# Refining an antibody against a phage integrase SAM-like domain

The target comes from a *Parabacteroides* protein containing a phage integrase SAM-like domain. The site spans helical surfaces and a loop, mixing charged, polar and aromatic residues.

Target sequence: MDEKDLVEGIREYISLLQKEGRYSSAKSYQDAMNSFIRYSGTDRIPYTYINKDTLRRYEAYLLEKGCMRNTVSTYIRRLRCIY

Starting antibody Fv: VH: EVQLVQSGAEVKKPGASVKVSCKASGYTFTDYLMYWVRQAPGQGLEWIGEISSYDGETNFNEKFKSRATLTVDTSTSTAYLELSSLRSEDTAVYYCARFDSEGYWGQGTLVTVSS VL: DIQMTQSPSSLSASVGDRVTITCKASQNIDFFLAWFQQKPGKAPKGLIYSASSLASGVPSRFSGSGSGTDFTLTISSLQPEDFATYYCQQTGFGTITFGQGTKVEIK

Here is the predicted structure of the unmutated complex.
């Protein structure tokens, strides 16, 4: 299937980082991906569903859950890098 | 091809514990979350929790949080659900699942709790 | 906690009928809603993800719509293999809740 979504894009980038030996960066993207999948409850997320409002709601969710601001900022940056 | 193969049916008495296994194959085990869901006879589906096979981090339905333990063994690509202090209402088919567009589910494990 | 309410709980229909099942969330869940099909003795099978995205290999007669609190699964022309129980699933916000199911029976 050539329909792409956010999680598929992140997994491809993680694979690239691992091939380049950039394991710390790969882990950072893995953590961000897992956090978003837990938020959404699915790993099928079309890029068309990701926008400024979606990310703002996700950020609010993370802060309400008690995530540290630095962690939230990192997760948002990783998601923005992919889409 | 992706497969999730679960351990066999269990019969337990109230107060006991049960441990259900789910062996994954056909994909990179550490790339996906593993979800656990149960279905009592003739009833709907109920989420128990999920675990990251990457780092072991878990998330639980509050109903099960005090009694459920989720673990993974990455060397065997196997996820485990342990449920303690069993009661008759815990009688159900227990499923492991990967929630993606393919919707891969294990075949189910019947756990019967009877006195 | 988020509650998911399906309507109807059961229905009878004939091959070729258009079938509509609704699912209501007790609070706004954006587009984080999935639909599953389950036949007796079998594990559920995914149909729709993210409210309206058709799962791989699922026939185009299945469609999903809605966002926020009101969601619909539509089968445009019911086939013999579509007689099953259908569940909606809230998937977002760190929890998962299922509707109680809708049994679609042959008339």
């Amino acid at each position: 299937m050539d329909e792409k979504d956010l999680v598929e894009g992140i997994r491809e980038y993680i694979s690239l980082l691992q091939k380049e030996g950039r394991y710390s960066s790969a882990k950072s993207y893995q953590d961000a991906m897992n956090s978003f999948i837990r938020y959404s409850g699915t790993d099928r997320i079309p890029y068309t569903y990701i926008n400024k409002d979606t990310l703002r709601r996700y950020e609010a969710y993370l802060l309400e859950k008690g995530c540290m601001r630095n962690t939230v900022s990192t997760y948002i940056r990783r998601l923005r890098c992919i889409y | 091809e992706v497969q999730l193969v679960q351990s066999g049916a269990e019969v337990k008495k109230p107060g006991a514990s049960v441990k259900v296994s789910c062996k994954a194959s056909g994909y990179t085990f550490t790339d996906y979350l593993m979800y656990w869901v149960r279905q009592a006879p003739g009833q709907g589906l109920e989420w128990i929790g999920e675990i990251s096979s990457y780092d072991g981090e878990t998330n639980f339905n509050e109903k099960f949080k005090s009694r459920a333990t989720l673990t993974v063994d990455t060397s065997t690509s196997t996820a485990y659900l342990e449920l303690s202090s069993l009661r008759s209402e815990d009688t159900a088919v227990y499923y492991c699942a990967r929630f993606d567009s393919e919707g891969y589910w294990g075949q189910g494990t019947l756990v019967t709790v009877s006195s | 906690d988020i509650q998911m309410t399906q309507s109807p709980s059961s229905l009878s229909a004939s091959v070729g009928d258009r079938v509509t099942i609704t699912c209501k969330a007790s609070q706004n869940i954006d587009f984080f809603l999935a639909w599953f099909q389950q036949k007796p003795g079998k594990a559920p099978k995914g149909l729709i993800y993210s409210a309206s995205s058709l799962a791989s290999g699922v026939p185009s007669r299945f469609s999903g719509s809605g966002s926020g609190t009101d969601f619909t699964l539509t089968i445009s022309s019911l086939q013999p293999e579509d007689f099953a129980t259908y569940y909606c699933q809230q998937t977002g916000f760190g929890t998962i809740t299922f509707g109680q199911g809708t049994k679609v029976e042959i008339k």

Every structure and binding outcome here comes from computational prediction, not measurement. The prefixes H: and L: mark the antibody's heavy and light chains, each numbered sequentially, and target residues have no prefix. Each variant is compared with the template, the best design so far, and only an improvement replaces it.

## 1. L:D30A and L:G92A

Predicted affinity falls sharply relative to the starting template. L:Asp30 originally forms a salt bridge with Arg57, and L:Gly92 shares a backbone hydrogen bond with Ser40. The variant cannot be placed reliably on the target, so its contacts are unknown, and neither swap can be blamed alone.

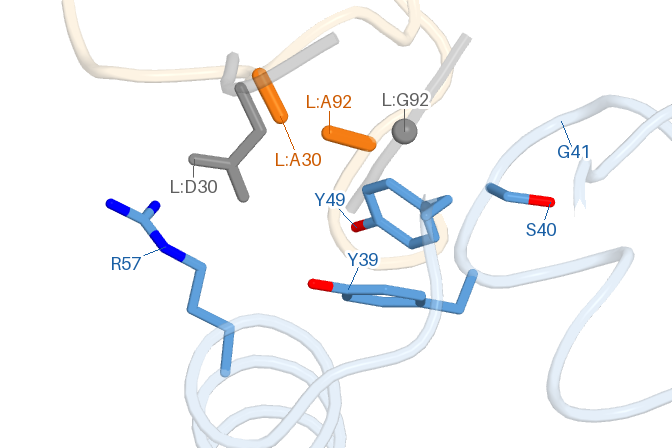
L:D30A and L:G92A near Ser40 and Arg57, with old side chains gray, new ones orange and target residues blue. The close-ups each come from a single predicted structure, whose polar contacts are dashed; a bond that most other predictions lack is treated as absent in the text.

## 2. H:D55H and L:D30E

Carrying these swaps, the antibody is predicted to bind like the template. H:His55 replaces a like-charge approach to the target's Asp31 with a hydrogen bond and rests against Lys27. L:Glu30 keeps the Arg57 salt bridge and hydrogen-bonds to Tyr49. A lost backbone bond between H:Phe99 and Asp43 may offset these additions.

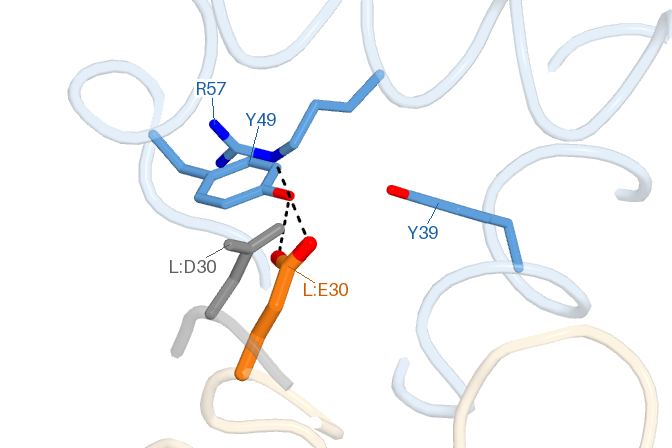
L:D30E with Tyr39, Tyr49 and Arg57.

## 3. H:I51H

This variant's modelled grip is no tighter or looser than before. H:Ile51 only grazes Arg38, and histidine finds no lasting contact, suggesting that this side chain contributes little.

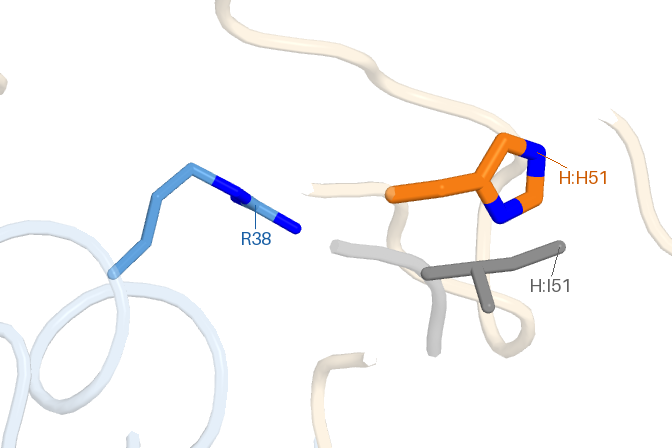
H:I51H with Arg38.

## 4. H:E50Y, L:D30Q and L:S52Y

The computed result is parity with the template. H:Tyr50 trades the Arg38 salt bridge for packing and a hydrogen bond to that residue's backbone. L:Gln30 touches Arg57 without pairing charges, while L:Tyr52 gains a hydrogen bond to Thr48. The new contacts may compensate for the missing salt bridges.

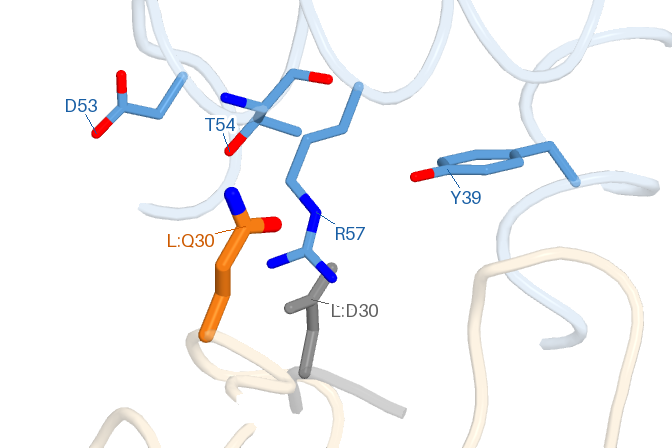
L:D30Q with Tyr39, Asp53, Thr54 and Arg57.

## 5. H:L33F

This variant shows a gain in predicted affinity and becomes the template. In CDR-H1, leucine lies against Ile37 and Arg38. Phenylalanine keeps both, reaches Asn34 and Asp43, and bonds to Asp43 through its backbone. Nearby, H:Tyr35 engages Gly41, Thr42 and Asp43. The broader ring probably fills the space between helix and loop better, although H:Glu50 loses its salt bridge.

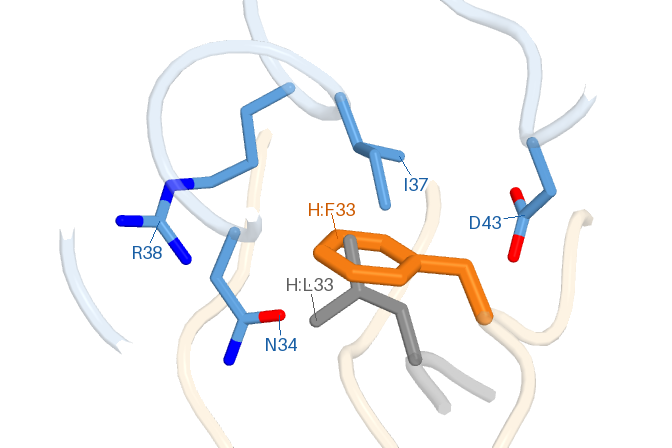
H:L33F with Asn34, Ile37, Arg38 and Asp43.

## 6. H:Y54L, L:S50M and L:F93W

Predicted affinity stays level. H:Leu54 still meets Gln30, and L:Met50 still meets Pro46 and Tyr49. L:Trp93 preserves the packing and backbone bond with Tyr39 but leaves Arg57. None of the new side chains finds a new partner.

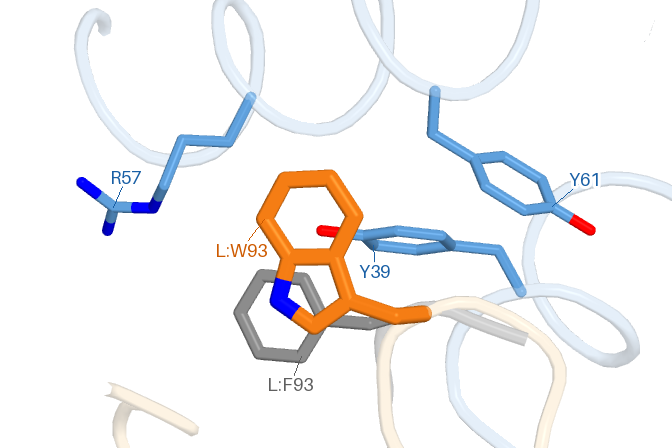
L:F93W with Tyr39, Arg57 and Tyr61.

## 7. L:D30Y and L:F32L

With this pair, the antibody is expected to bind worse than the template. L:Tyr30 exchanges the Arg57 salt bridge for contacts with Asp53 and Thr54. The smaller L:Leu32 keeps Tyr49 but releases Tyr39 and Ser40, and L:Phe93 also loses Tyr39. Since variant 4 tolerates losing the same salt bridge, the disruption around Tyr39 is a plausible cause, though the swaps are not tested separately.

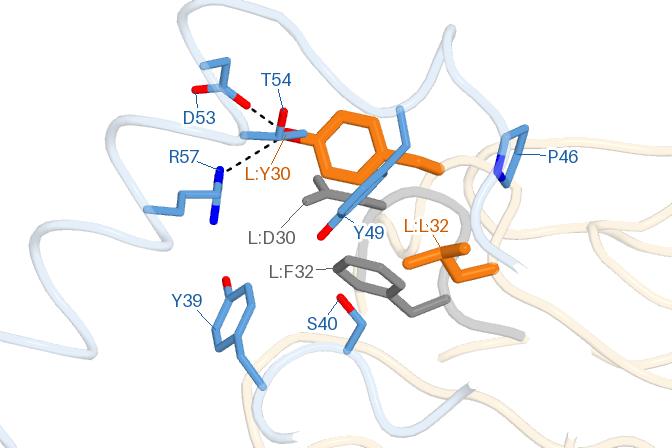
L:D30Y and L:F32L with Tyr39, Ser40, Tyr49, Asp53, Thr54 and Arg57.

## 8. H:E57D and H:F99K

The modelled grip is tighter than before, and both swaps enter the template. H:Glu57 by now only brushes Arg38, whereas the shorter H:Asp57 holds it through a salt bridge and a backbone hydrogen bond. H:Lys99 settles against Gly41, giving up phenylalanine's backbone bonds to Thr42 and Asp43.

The antibody also shifts on the target. H:Glu50 regains its Arg38 salt bridge, H:Asp31 forms one with Arg11, and H:Ser52 bonds to Asn34. Better charge pairing may explain the gain, which belongs to the two swaps jointly.

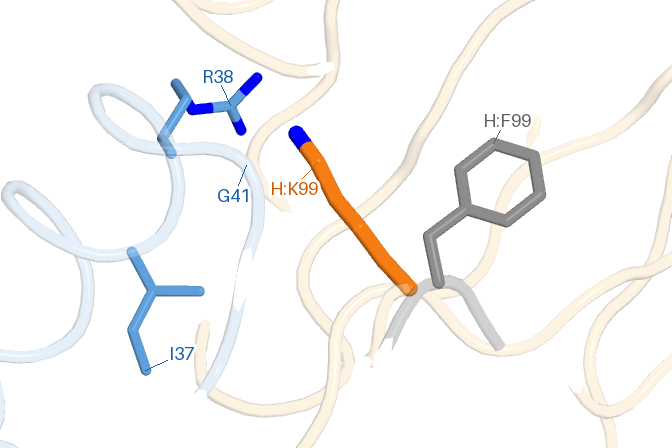
H:F99K with Ile37, Arg38 and Gly41, the old binder overlaid on the new pose.

## 9. L:L33V and L:G92M

The predicted result is a gain over the template, so both swaps carry forward. Glycine only skims the stretch from Arg38 to Gly41, while L:Met92 lays a flexible, nonpolar side chain against Tyr39. L:Phe32 moves from Tyr39 to Thr42, and L:Phe31 picks up Pro46. Neither L:Leu33 nor L:Val33 makes sustained contact with the target.

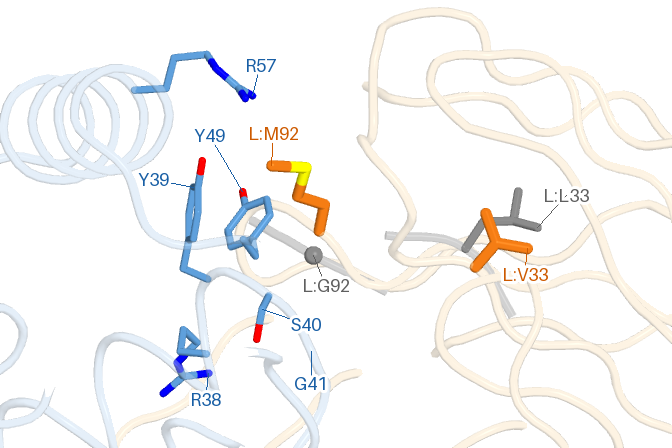
L:G92M and L:L33V with Arg38, Tyr39, Ser40 and Gly41.

## 10. H:D100S, H:S101A and L:I29V

This variant gains computed affinity and becomes the template. H:Ser100, like the aspartate before it, hardly reaches Asp43. H:Ala101 loses serine's side-chain bond to Asp43 but keeps the backbone bond and the packing against Arg44. Position L:29 stays out of contact. Removing a negative charge near Asp43 may help, but the contacts offer no clear explanation.

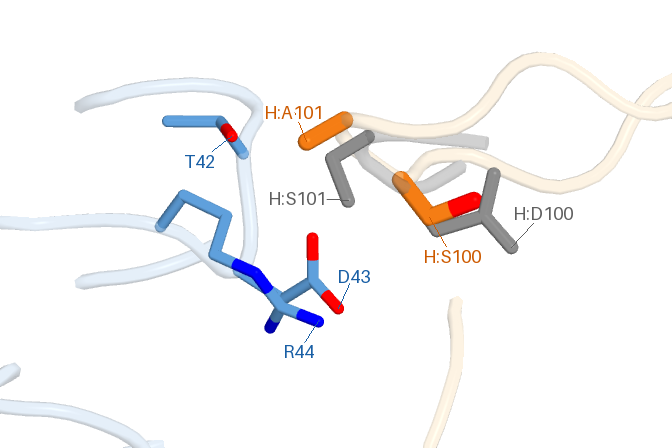
H:S101A and H:D100S with Thr42, Asp43 and Arg44.

## 11. H:D57W

Predicted affinity falls steeply. Tryptophan leans on Arg38, but aspartate's salt bridge and backbone bond disappear. H:Glu50 loses its bridge too, and H:Tyr54 loses hydrogen bonds to Lys27 and Asp31. A bulky, neutral ring here appears to unsettle the wider polar network of CDR-H2.

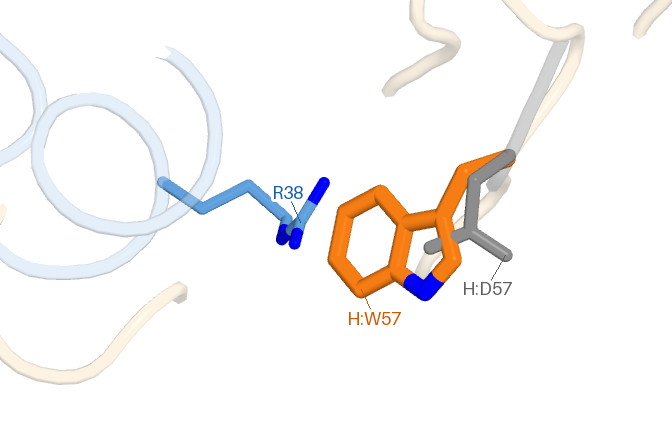
H:D57W with Arg38.

## 12. L:S50T

Carrying this swap, the antibody is predicted to bind worse than the template. Serine grazes Arg44, and threonine adds only a glancing contact with Thr42. L:Phe32 meanwhile loses Ile45, so the extra methyl group may disturb neighbouring packing.

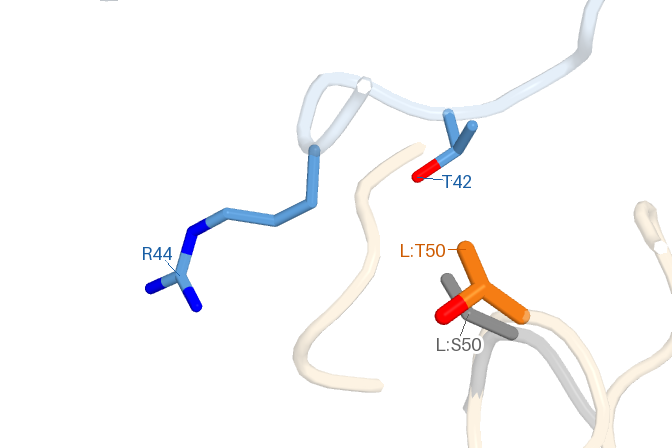
L:S50T with Thr42 and Arg44.

## 13. L:M92G

The modelled grip is looser than before. Without methionine against Tyr39, L:Phe32 returns to that ring and leaves Thr42 and Ile45, while L:Phe31 releases Pro46. Because L:Val33 is still present, this reversal isolates L:Met92 and supports its role in variant 9. It may free the neighbouring rings to cover the target loop.

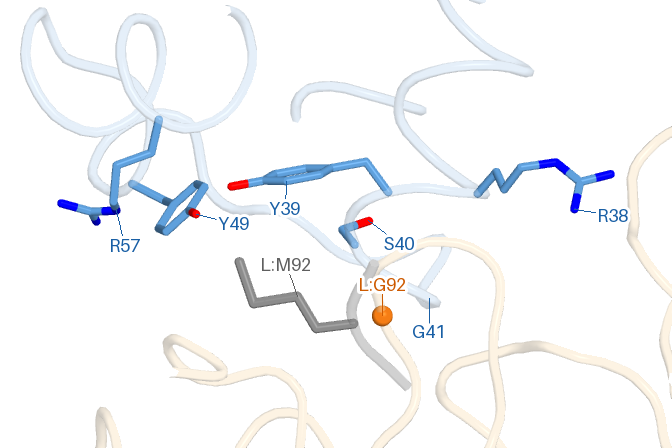
L:M92G with Arg38, Tyr39, Ser40 and Gly41.

## 14. H:D31N

For computed binding, the result is parity with the template. Asparagine keeps the packing and backbone bond with Arg11 and replaces the salt bridge with a hydrogen bond. A neutral polar partner seems sufficient here, though the template retains H:Asp31.

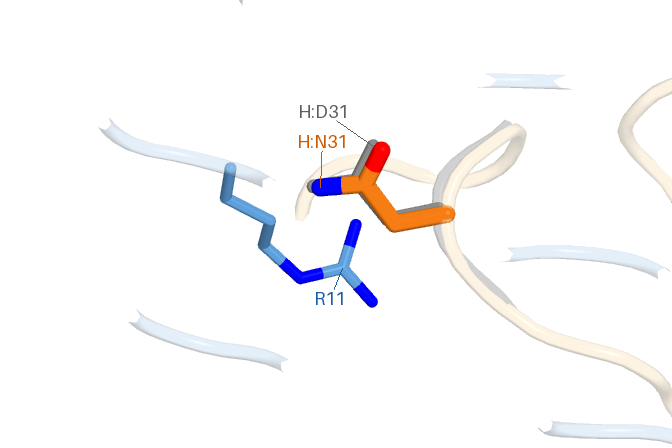
H:D31N with Arg11.

## 15. L:F31Y and L:Y49F

This variant shows a loss in predicted affinity. L:Tyr31 gains a hydroxyl and still covers the target's Pro46 and Tyr49. The framework residue L:Phe49 loses one and still meets Arg44. Farther away, H:Tyr54 slips off Asn34, but the local contacts do not explain the loss.

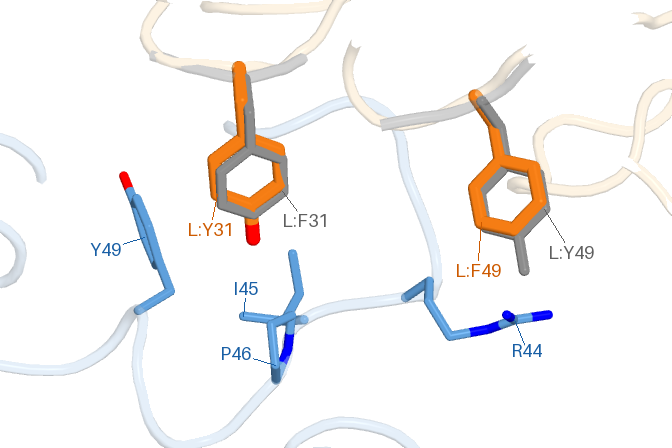
L:F31Y and L:Y49F with the target's Arg44, Ile45, Pro46 and Tyr49.

## 16. L:T91H

Predicted affinity rises, and the swap is kept. Threonine hydrogen-bonds to the Ser40 backbone and rests on Gly41. Histidine preserves both contacts, adds a bond to the Gly41 backbone and packs against Thr42. Its flat, polar ring seems well suited to this accessible stretch of backbone. Elsewhere, H:Asp55 gains a bond to Asn34.

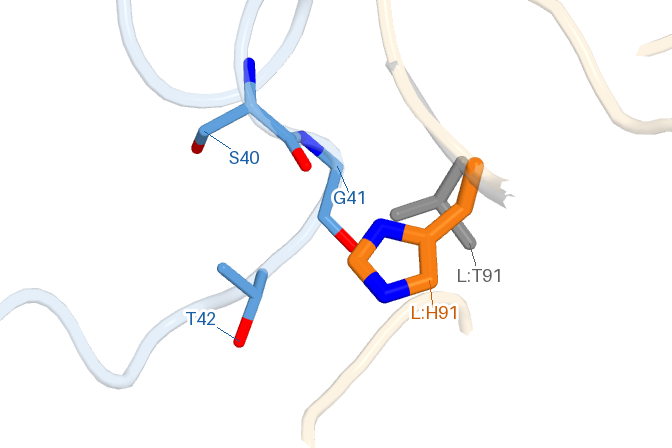
L:T91H with Ser40, Gly41 and Thr42.

## The resulting design

Variant 16 is the best overall and is predicted to bind far better than the start, with a confidently modelled interface. It carries H:L33F, H:E57D, H:F99K, H:D100S, H:S101A, L:I29V, L:L33V, L:T91H and L:G92M.

Final sequence: VH: EVQLVQSGAEVKKPGASVKVSCKASGYTFTDYFMYWVRQAPGQGLEWIGEISSYDGDTNFNEKFKSRATLTVDTSTSTAYLELSSLRSEDTAVYYCARKSAEGYWGQGTLVTVSS VL: DIQMTQSPSSLSASVGDRVTITCKASQNVDFFVAWFQQKPGKAPKGLIYSASSLASGVPSRFSGSGSGTDFTLTISSLQPEDFATYYCQQHMFGTITFGQGTKVEIK

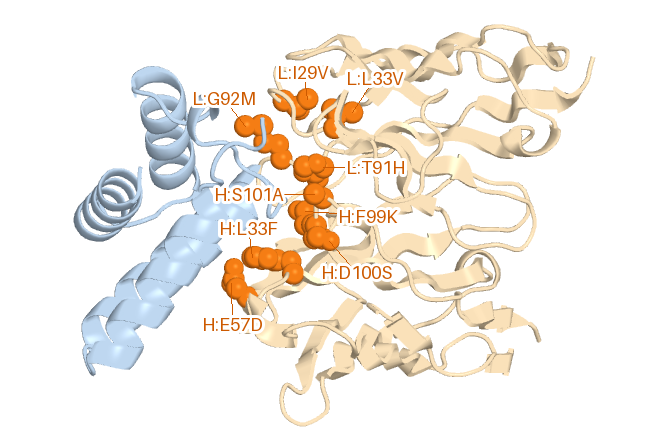
The final complex, with the target pale blue, the binder pale orange and changed side chains as orange spheres.

## What this target wants

On the heavy chain, the predictions favor an aromatic ring at H:33 against Asn34, Ile37 and Arg38, with the acids H:Asp57 and H:Glu50 pairing with Arg38. At H:31, either an acid or an amide serves Arg11. H:Lys99, H:Ser100 and H:Ala101 border the target loop, but are supported only as parts of combined swaps.

On the light chain, they favor a polar ring at L:91 for the Ser40 and Gly41 backbone, and methionine at L:92 beside an aromatic L:93 for Tyr39. L:Phe31 and L:Phe32 cover the loop and the target's Tyr49, while L:30 accepts an acid or amide facing Arg57.

The predictions argue against tryptophan at H:57, threonine at L:50 and a return to glycine at L:92. They also disfavor the pairs L:D30A with L:G92A, L:D30Y with L:F32L, and L:F31Y with L:Y49F, without showing which member of each is responsible.